A phenylalanine on one of the target's strands, met by the binder's first helix, is the landmark of this site. The target is the ABC transporter domain of the ribose import ATP-binding protein RbsA from Rhodococcus jostii, and the binder is a 77-residue minibinder with three helices.

Target sequence: LEVRDVTKSFGNVAAVQGVSFPLYGGEAHALVGENGAGKSTIVKMLAGVHGPDTGSLLVGGEEVSLGSPSDAKARGIAVIYQEPTLFPDLTIAENIFIGTQPRARLGMIDRSAMNTAARALFDRLGVPMDPDRLASGLSIADQQLVEIAKALSTDANVIVMDEPTAALSGNEVERLFKVARSLCASGSAVMFISHRFEEIFALCQRVTVMRDGRHISTSELAGLTVDDLVRSMVGRD

Starting binder: ESEVERLEEAIEVEIGRPKGRELEELVEEMKRATTPEEKGDVLDRGSLVFENIPSGAKEVQASARKQIQFMVKAVRQ

Here is the predicted structure of the unmutated complex.
């Protein structure tokens, strides 16, 4: 996946003003910037909620137009938001497979196949979940794991995690990071949006810095310090 | 910041409103469906409509979630 020279304005406000960066399979890439830097607008472009005014999005070197969330999903892009919104009156399996439910002959929903597929997804993620349990009462951390399972069920290979740790305990963060590293190990690209530098250095290999809607830098974390990132975010060099 | 959020939300609400109305019609279609195949087809169409309701259209999203839950429960029966 590549973001190439994208812009976006809303009325008189230029939210994104020429931003470029790659996302590589097999690694986690941090997107950092202060509030108002344009990060949420970039996430919404990848999600197919808003298209860029100018510039391009490329998947596998091919220019794509993401005119809807369905287009983004079809291209293998999934977004995991800070607070997921599962359907509380549906089971975990039903939440995972909304819109892709396995069908028996004559169009009937195959509930046994659905539960079996959900168990396989959780086995792959290394987490114990009962797919027949209602989603009501799940922690935010468990709801995020269900959302990741949903992304895998549709063969997503670009996983955008938008401030996923903000409401999590330290133990829950460690569990999410193990899952994120497993996704990278299986070839997925992970984009991680956070303002917590210790998390960025713990999880990610590459970082893109944005400021005031503009691209500032993209670099490998291996050569950087926290102070380097802070200076880039604030604008002192 | 809040200006961008306000403008984004307004655009997303306008995109979402006709999709919310389409889901309302599909709920009525589900109530009339009599075979598992018919119910499955209505749910498939409803799920696609729901998928394309912007997250920023919060009232449309809240109503649509209830409608999707209704359809899934109808298919179970």
């Amino acid at each position: 996946l590549e973001v190439r020279d994208v812009t976006k304005s809303f009325g008189n406000v230029a939210a994104v003003q020429g931003v470029s960066f790659p996302l590589y399979g097999g690694e986690a890439h941090a997107l950092v910037g202060e509030n108002g830097a344009g990060k949420s607008t970039i996430v919404k472009m990848l999600a197919g909620v808003h298209g860029p005014d100018t510039g391009s999005l490329l998947v596998g070197g091919e220019e794509v137009s993401l005119g809807s969330p369905s287009d983004a999903k079809a291209r293998g892009i999934a977004v995991i938001y800070q607070e997921p919104t599962l359907f509380p009156d549906l089971t975990i399996a039903e939440n995972i497979f909304i819109g892709t439910q396995p069908r028996a002959r004559l169009g009937m929903i195959d509930r046994s196949a659905m539960n079996t597929a959900a168990r396989a997804l959780f086995d792959r993620l290394g987490v114990p979940m009962d797919p027949d349990r209602l989603a009501s009462g799940l922690s935010i951390a468990d709801q995020q794991l269900v959302e990741i399972a949903k992304a895998l069920s549709t063969d997503a290979n670009v996983i955008v995690m938008d401030e996923p740790t903000a409401a999590l305990s330290g133990n829950e963060v460690e569990r999410l990071f193990k899952v994120a590293r497993s996704l990278c190990a299986s070839g997925s690209a992970v984009m991680f949006i956070s303002h917590r530098f210790e998390e960025i250095f713990a999880l990610c290999q590459r970082v893109t810095v944005m400021r005031d809607g503009r691209h500032i830098s993209t670099s490998e974390l291996a050569g950087l310090t926290v102070d380097d990132l802070v200076r880039s975010m604030v604008g002192r060099d | 910041e809040s200006e961008v959020e306000r403008l984004e939300e307004a655009i997303e609400v306008e995109i979402g409103r006709p999709k919310g109305r389409e889901l309302e019609e599909l709920v009525e279609e589900m109530k009339r469906a009599t075979t598992p195949e018919e119910k499955g087809d209505v749910l498939d169409r409803g799920s696609l409509v729901f998928e394309n309701i912007p997250s920023g259209a919060k009232e449309v999203q809240a109503s649509a979630r209830k409608q999707i839950q209704f359809m899934v429960k109808a298919v179970r029966q």

Every structure and outcome here is a computed prediction, and no affinity has been measured. Each trial mutates the best binder so far, called the parent.

## Trial 1: Asp41Thr and Gln69Thr

On the binder, Asp41 in helix 2 forms a salt bridge with target Arg103. Gln69 in helix 3 lies against target Phe87, Asp89 and Leu90, hydrogen bonding to the Asp89 backbone. Would Asp41Thr with Gln69Thr strengthen the grip?

Yes, predicted binding strengthens, and this becomes the parent. Both threonines only graze the old partners, and binder Lys73 loses its salt bridge to target Asp89. These thinner contacts do not explain the gain.

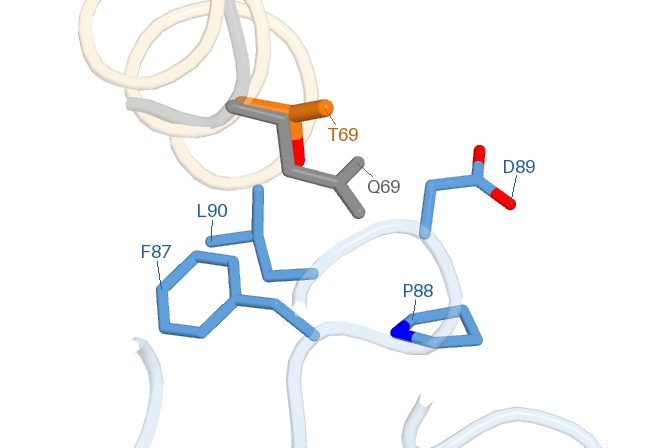
Gln69Thr, with the old side chain gray, the new one orange, and target Phe87, Asp89 and Leu90 blue. Throughout, dashed lines are the polar contacts of just the one model drawn; the text counts only contacts that most of the models share.

## Trial 2: Ser55Pro

Binder Ser55 sits in a loop and makes no lasting contact with the target. Is complex formation favoured or disfavoured by Ser55Pro?

Favoured, the prediction says, and the mutation is kept. Pro55 rests against target Val49 and Tyr81. Its ring probably helps by covering these hydrophobic side chains, and may also stiffen the loop.

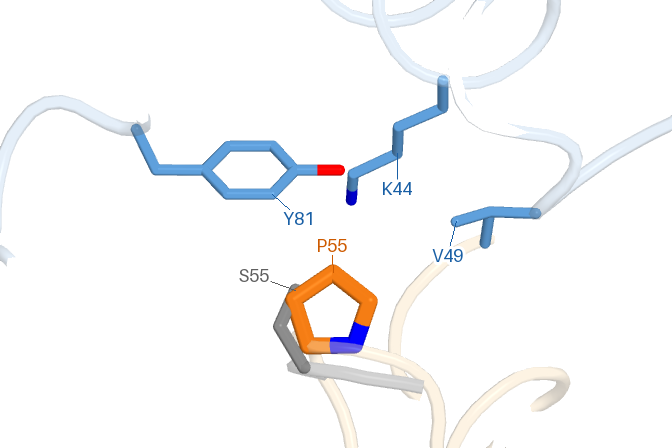
Ser55Pro beside target Lys44, Val49 and Tyr81.

## Trial 3: Gly40Ser and Arg76Asn

The backbone of binder Gly40 hydrogen bonds to target Arg103. Binder Arg76, in helix 3, forms a salt bridge with target Glu94 but sits near the positive Arg111. Are Gly40Ser and Arg76Asn a good or bad idea for binding?

Neither, really: predicted binding holds steady, and the parent stays. Ser40 hydrogen bonds to target Arg103 and the Gly107 backbone, while Asn76 gives up the salt bridge and helix 3 loses some packing. Gains and losses may cancel.

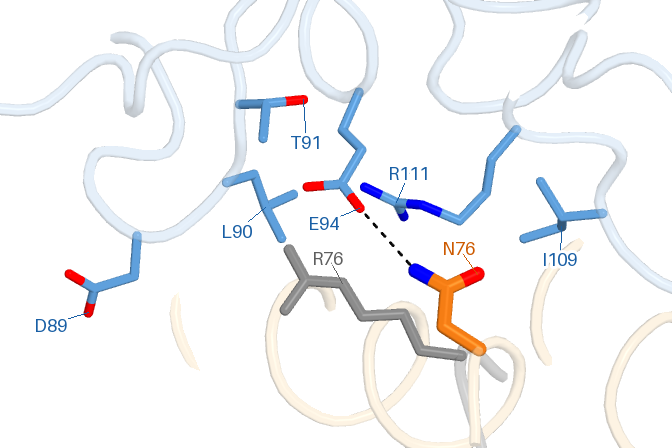
Arg76Asn near target Glu94, Ile109 and Arg111.

## Trial 4: Glu8Met and Phe50Tyr

Binder Glu8, in helix 1, touches target Phe10, hydrogen bonds to Thr41 and pairs with Lys44. Binder Phe50, in helix 2, leans on target Phe87. Do Glu8Met and Phe50Tyr leave binding increased, decreased or unchanged?

Increased, as computed, and both mutations carry forward. Met8 trades the polar bonds for packing against target Phe10, Lys44 and His50, while Tyr50 stays on Phe87. A flexible, nonpolar side chain may suit the target's rings near position 8, though neither mutation can be credited alone.

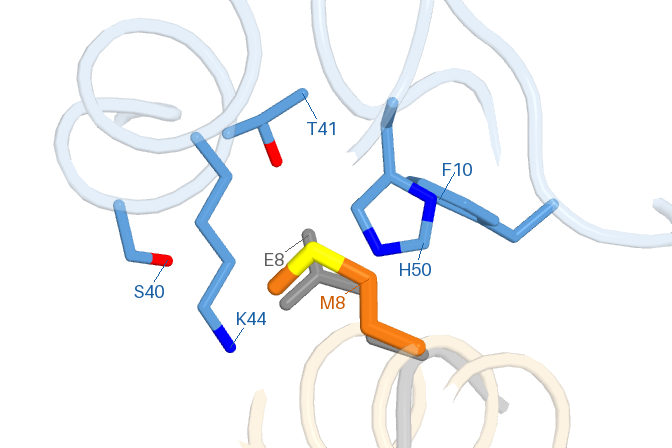
Glu8Met among target Phe10, Thr41, Lys44 and His50.

## Trial 5: Thr69Lys and Arg76Trp

Binder Thr69 touches target Leu90, and binder Arg76 pairs with target Glu94. Would Thr69Lys and Arg76Trp tighten the binder's hold?

No, the predicted hold is far weaker, and the parent stands. Lys69 forms a salt bridge with target Asp89, and Trp76 spreads over target Glu94, Ile109, Arg111 and Met114. The Glu94 salt bridge goes, as does binder Glu51's hydrogen bond to target Ser70. Position 69 may prefer a compact residue, but the contacts do not account for so large a drop.

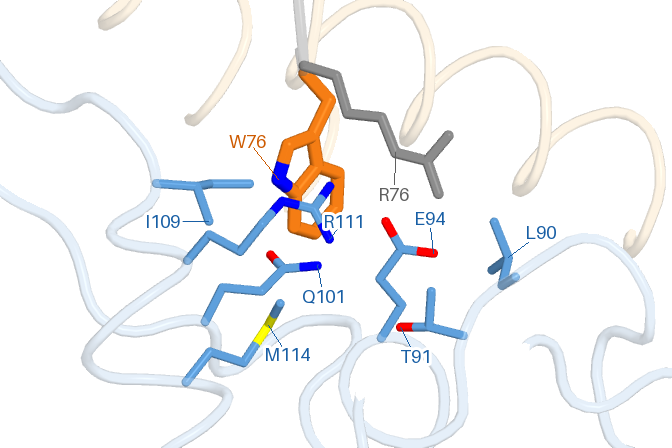
Arg76Trp with target Glu94, Ile109, Arg111 and Met114.

## Trial 6: Met8Glu and Tyr50Ala

Binder Met8 nestles among target Phe10, Lys44 and His50, while binder Tyr50 meets target Phe87. Do Met8Glu and Tyr50Ala favour or disfavour the complex?

They disfavour it in the prediction, and neither is kept. Glu8 regains its bonds to target Thr41 and Lys44, but Ala50 has no stable contact, and binder Ile11 slips off target His50. Removing the ring beside Phe87 is a plausible cost, and losing methionine may add to it.

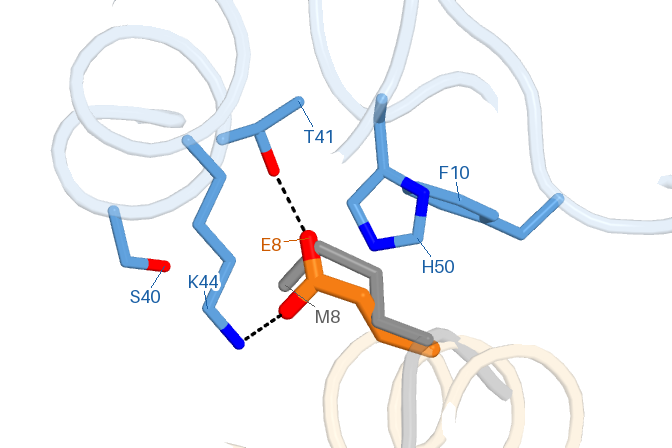
Met8Glu beside target Phe10, Thr41, Lys44 and His50.

## Trial 7: Glu51Val

Binder Glu51, in helix 2, hydrogen bonds to target Ser70 and forms a salt bridge with target Lys73. Glu51Val: good idea or bad?

Neither, since modelled binding stays about level, and the parent is retained. Val51 sits against target Pro69, Ser70 and Lys73. Nonpolar contact may make up for the lost bonds, or those bonds may contribute little.

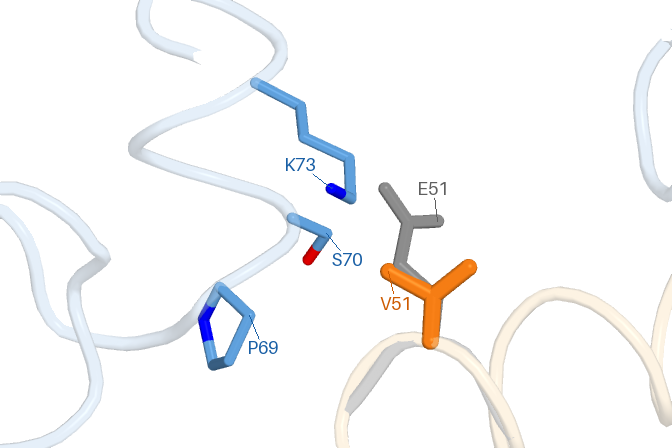
Glu51Val facing target Pro69, Ser70 and Lys73.

## Trial 8: Ile68Lys and Arg76Asp

Binder Ile68, in helix 3, contacts target Phe87 and Ile98, and binder Arg76 pairs with target Glu94. With Ile68Lys and Arg76Asp, does binding rise, fall or stay put?

Predicted binding falls, so the parent remains. Lys68 keeps the same neighbours but brings a charge to a hydrophobic patch, which is probably costly. Asp76 pairs with target Arg111 while facing the like charge of Glu94, so it may share the blame.

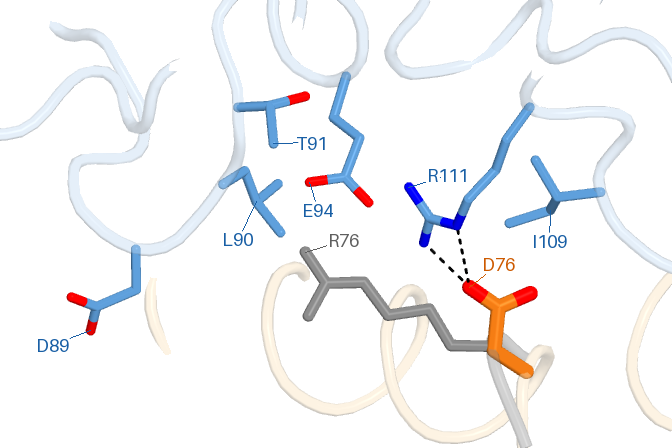
Arg76Asp near target Glu94 and Arg111.

## Trial 9: Leu7Asn

Binder Leu7, in helix 1, rests on target Phe10. Would Leu7Asn give a firmer grip?

No, computed binding stays roughly where it was, and leucine is retained. Asn7 still touches Phe10 and adds a hydrogen bond to its backbone. That bond may only repay the cost of taking a polar group out of water.

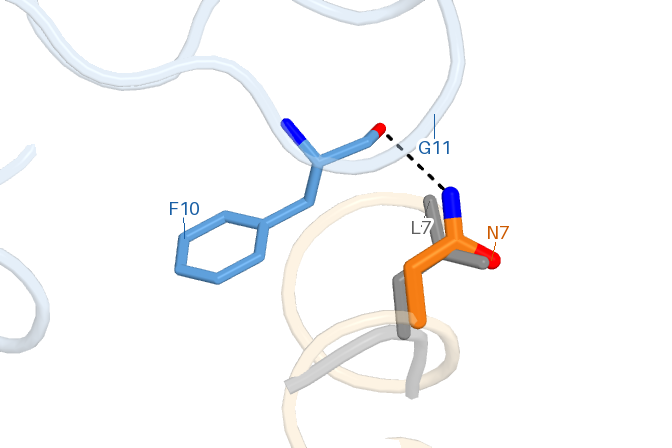
Leu7Asn next to target Phe10 and Gly11.

## Trial 10: Met8Leu and Asn52Glu

Binder Met8 touches target Phe10, Lys44 and His50. Binder Asn52, in helix 2, meets target Pro69 and hydrogen bonds to both backbone and side chain of Ser70. Is the complex favoured or disfavoured by Met8Leu with Asn52Glu?

Strongly disfavoured, by prediction, and the pair is dropped. Glu52 holds only the Ser70 side chain, and Leu8 no longer reaches Lys44. Binder Val4 also leaves target Phe10 and Ala15, and binder Ile11 leaves target His50. A looser helix 1, the lost fit of the asparagine amide, or both could be responsible.

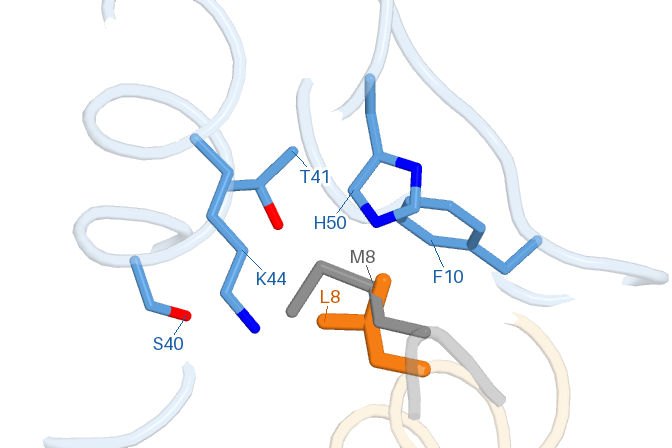
Met8Leu among target Phe10, Lys44 and His50.

## Trial 11: Arg76Tyr

Binder Arg76 has an opposite charge nearby in target Glu94 and a like one in target Arg111. Is Arg76Tyr a good or bad move for binding?

Neither: expected affinity is about the same, and the parent stays. Tyr76 hydrogen bonds to Glu94 and lies along target Ile109 and Arg111. The salt bridge appears replaceable, perhaps because nearby repulsion already offsets some of its value.

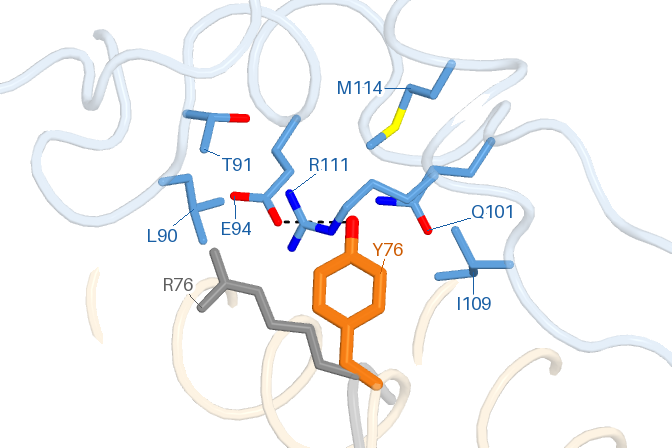
Arg76Tyr alongside target Glu94, Ile109 and Arg111.

## Trial 12: Asp44Trp and Tyr50Asn

In helix 2, binder Asp44 forms a salt bridge with target Arg103, and binder Tyr50 lies on target Phe87. Is binding increased, decreased or unchanged by Asp44Trp and Tyr50Asn?

Greatly decreased in the model, and neither mutation carries forward. Trp44 touches target Gly99 instead of pairing with Arg103, Asn50 only brushes Phe87, and binder Glu51 parts from target Ser70. Losing a charge pair and aromatic packing together probably undermines this helix's hold, though their shares are unknown.

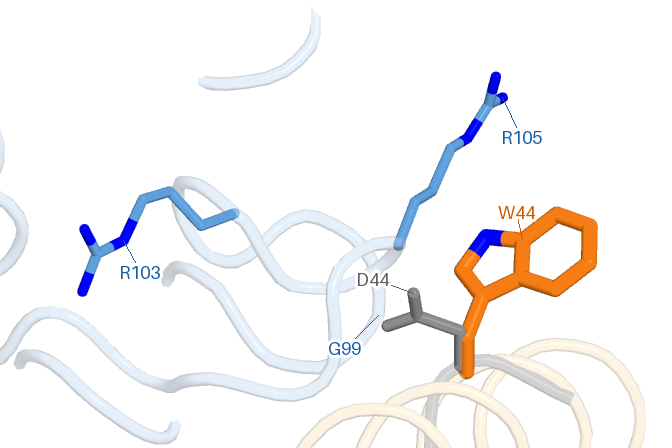
Asp44Trp with target Gly99, Arg103 and Arg105.

## Trial 13: Leu48Glu and Arg76Lys

Binder Leu48, in helix 2, just skims target Ser70, while binder Arg76 pairs with target Glu94. Would Leu48Glu and Arg76Lys strengthen binding?

No, predicted binding hardly moves, and the parent stands. Glu48 is just as peripheral, and Lys76 reproduces arginine's charge interactions, which probably explains the tie. Binder Glu51 loses its hydrogen bond to target Ser70 at no evident cost.

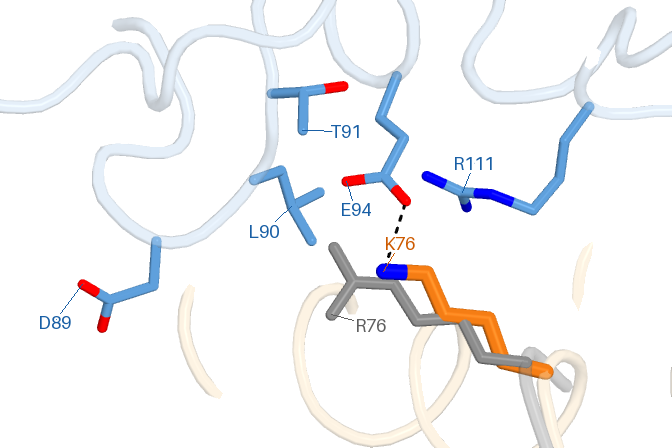
Arg76Lys near target Glu94 and Arg111.

## Trial 14: Lys73Tyr and Val75Gln

In helix 3, binder Lys73 makes only glancing contact with target Asp89, and binder Val75 rests on target Ile109. Do Lys73Tyr and Val75Gln favour or disfavour complex formation?

Neither; predicted formation is essentially unaffected, and the parent is kept. Tyr73 hydrogen bonds to the Asp89 backbone and touches target Leu90, while Gln75 stays on Ile109. The added contacts may be worth little, or be offset by placing a polar group against isoleucine.

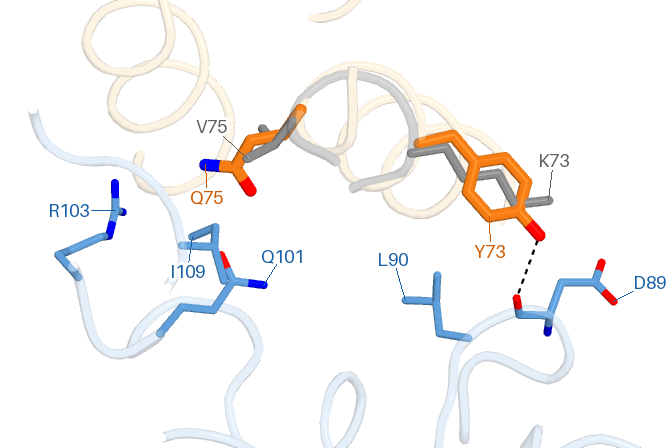
Lys73Tyr and Val75Gln with target Asp89, Leu90 and Ile109.

## Trial 15: Leu7Phe and Arg65Glu

Binder Leu7 touches target Phe10, and binder Arg65, in helix 3, lies across target Thr85 and Phe87. Leu7Phe with Arg65Glu: good idea or bad?

Neither, as computed binding holds about steady, leaving the parent in place. Phe7 contacts target Phe10 and Gly11, and Glu65 contacts target Phe87 and Pro88. The tolerated charge reversal suggests that position 65 contributes mainly through its carbon chain.

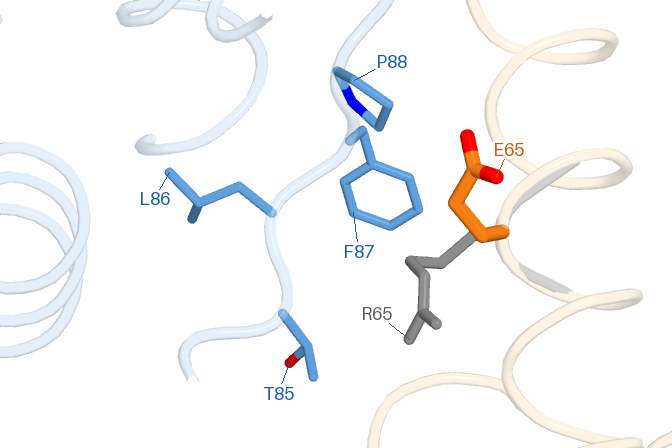
Arg65Glu beside target Thr85, Phe87 and Pro88.

## Trial 16: Pro36Tyr and Arg76Trp

Binder Pro36, in helix 2, sits on target Met108, and binder Arg76 pairs with target Glu94. Do Pro36Tyr and Arg76Trp raise binding, lower it or leave it unchanged?

Predicted binding is about unchanged, and the parent stays. Tyr36 covers target Gly107 and Met108, and Trp76 meets target Ile109 and Arg111. Tryptophan's acceptance here points toward Thr69Lys as the trouble in trial 5, although neither trial isolates it.

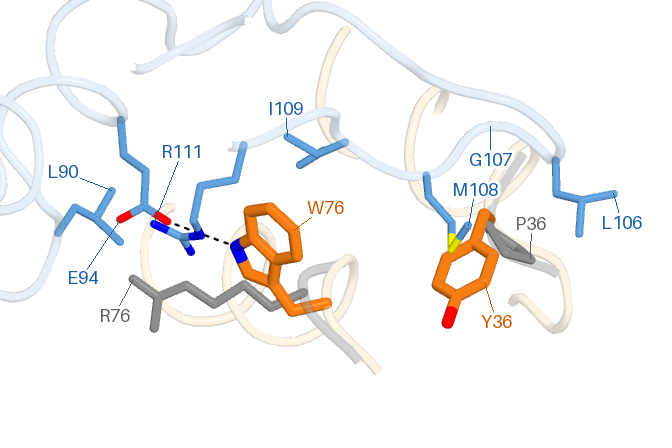
Pro36Tyr and Arg76Trp with target Gly107, Met108, Ile109 and Arg111.

## What the target wants

The best design is the one from trial 4, carrying Glu8Met, Asp41Thr, Phe50Tyr, Ser55Pro and Gln69Thr. It is predicted to bind far better than the start, with a confidently modelled interface.

Final binder: ESEVERLMEAIEVEIGRPKGRELEELVEEMKRATTPEEKGTVLDRGSLVYENIPPGAKEVQASARKQITFMVKAVRQ

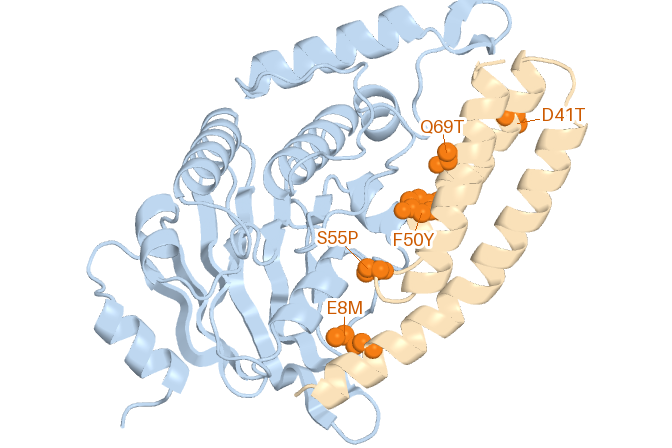
The final complex, with the target pale blue, the binder pale orange and side chains that differ from the start as orange spheres.

The predictions favour a nonpolar face on binder helix 1, where Val4, Met8 and Ile11 gather around target Phe10, and a proline at loop position 55 against target Val49 and Tyr81. That proline is the only gain traced to a single mutation.

On binder helix 2, they favour Asp44 opposite target Arg103, an aromatic ring at 50 against target Phe87, and Asn52 bonded to target Ser70. On helix 3, they favour hydrophobic Ile68 against target Phe87 and Ile98, and compact Thr69 beside target Leu90. These preferences, like that for Met8, are inferred from paired mutations, and the roles of Val4 and Ile11 from contacts alone.

Binder positions 7, 51 and 76 each accept a quite different side chain, and extra hydrogen bonds or salt bridges do not reliably improve predicted binding. The designs that fare worse suggest avoiding lysine at 68 or 69, a small residue at 50, a bulky replacement for Asp44, and leucine at 8 combined with glutamate at 52.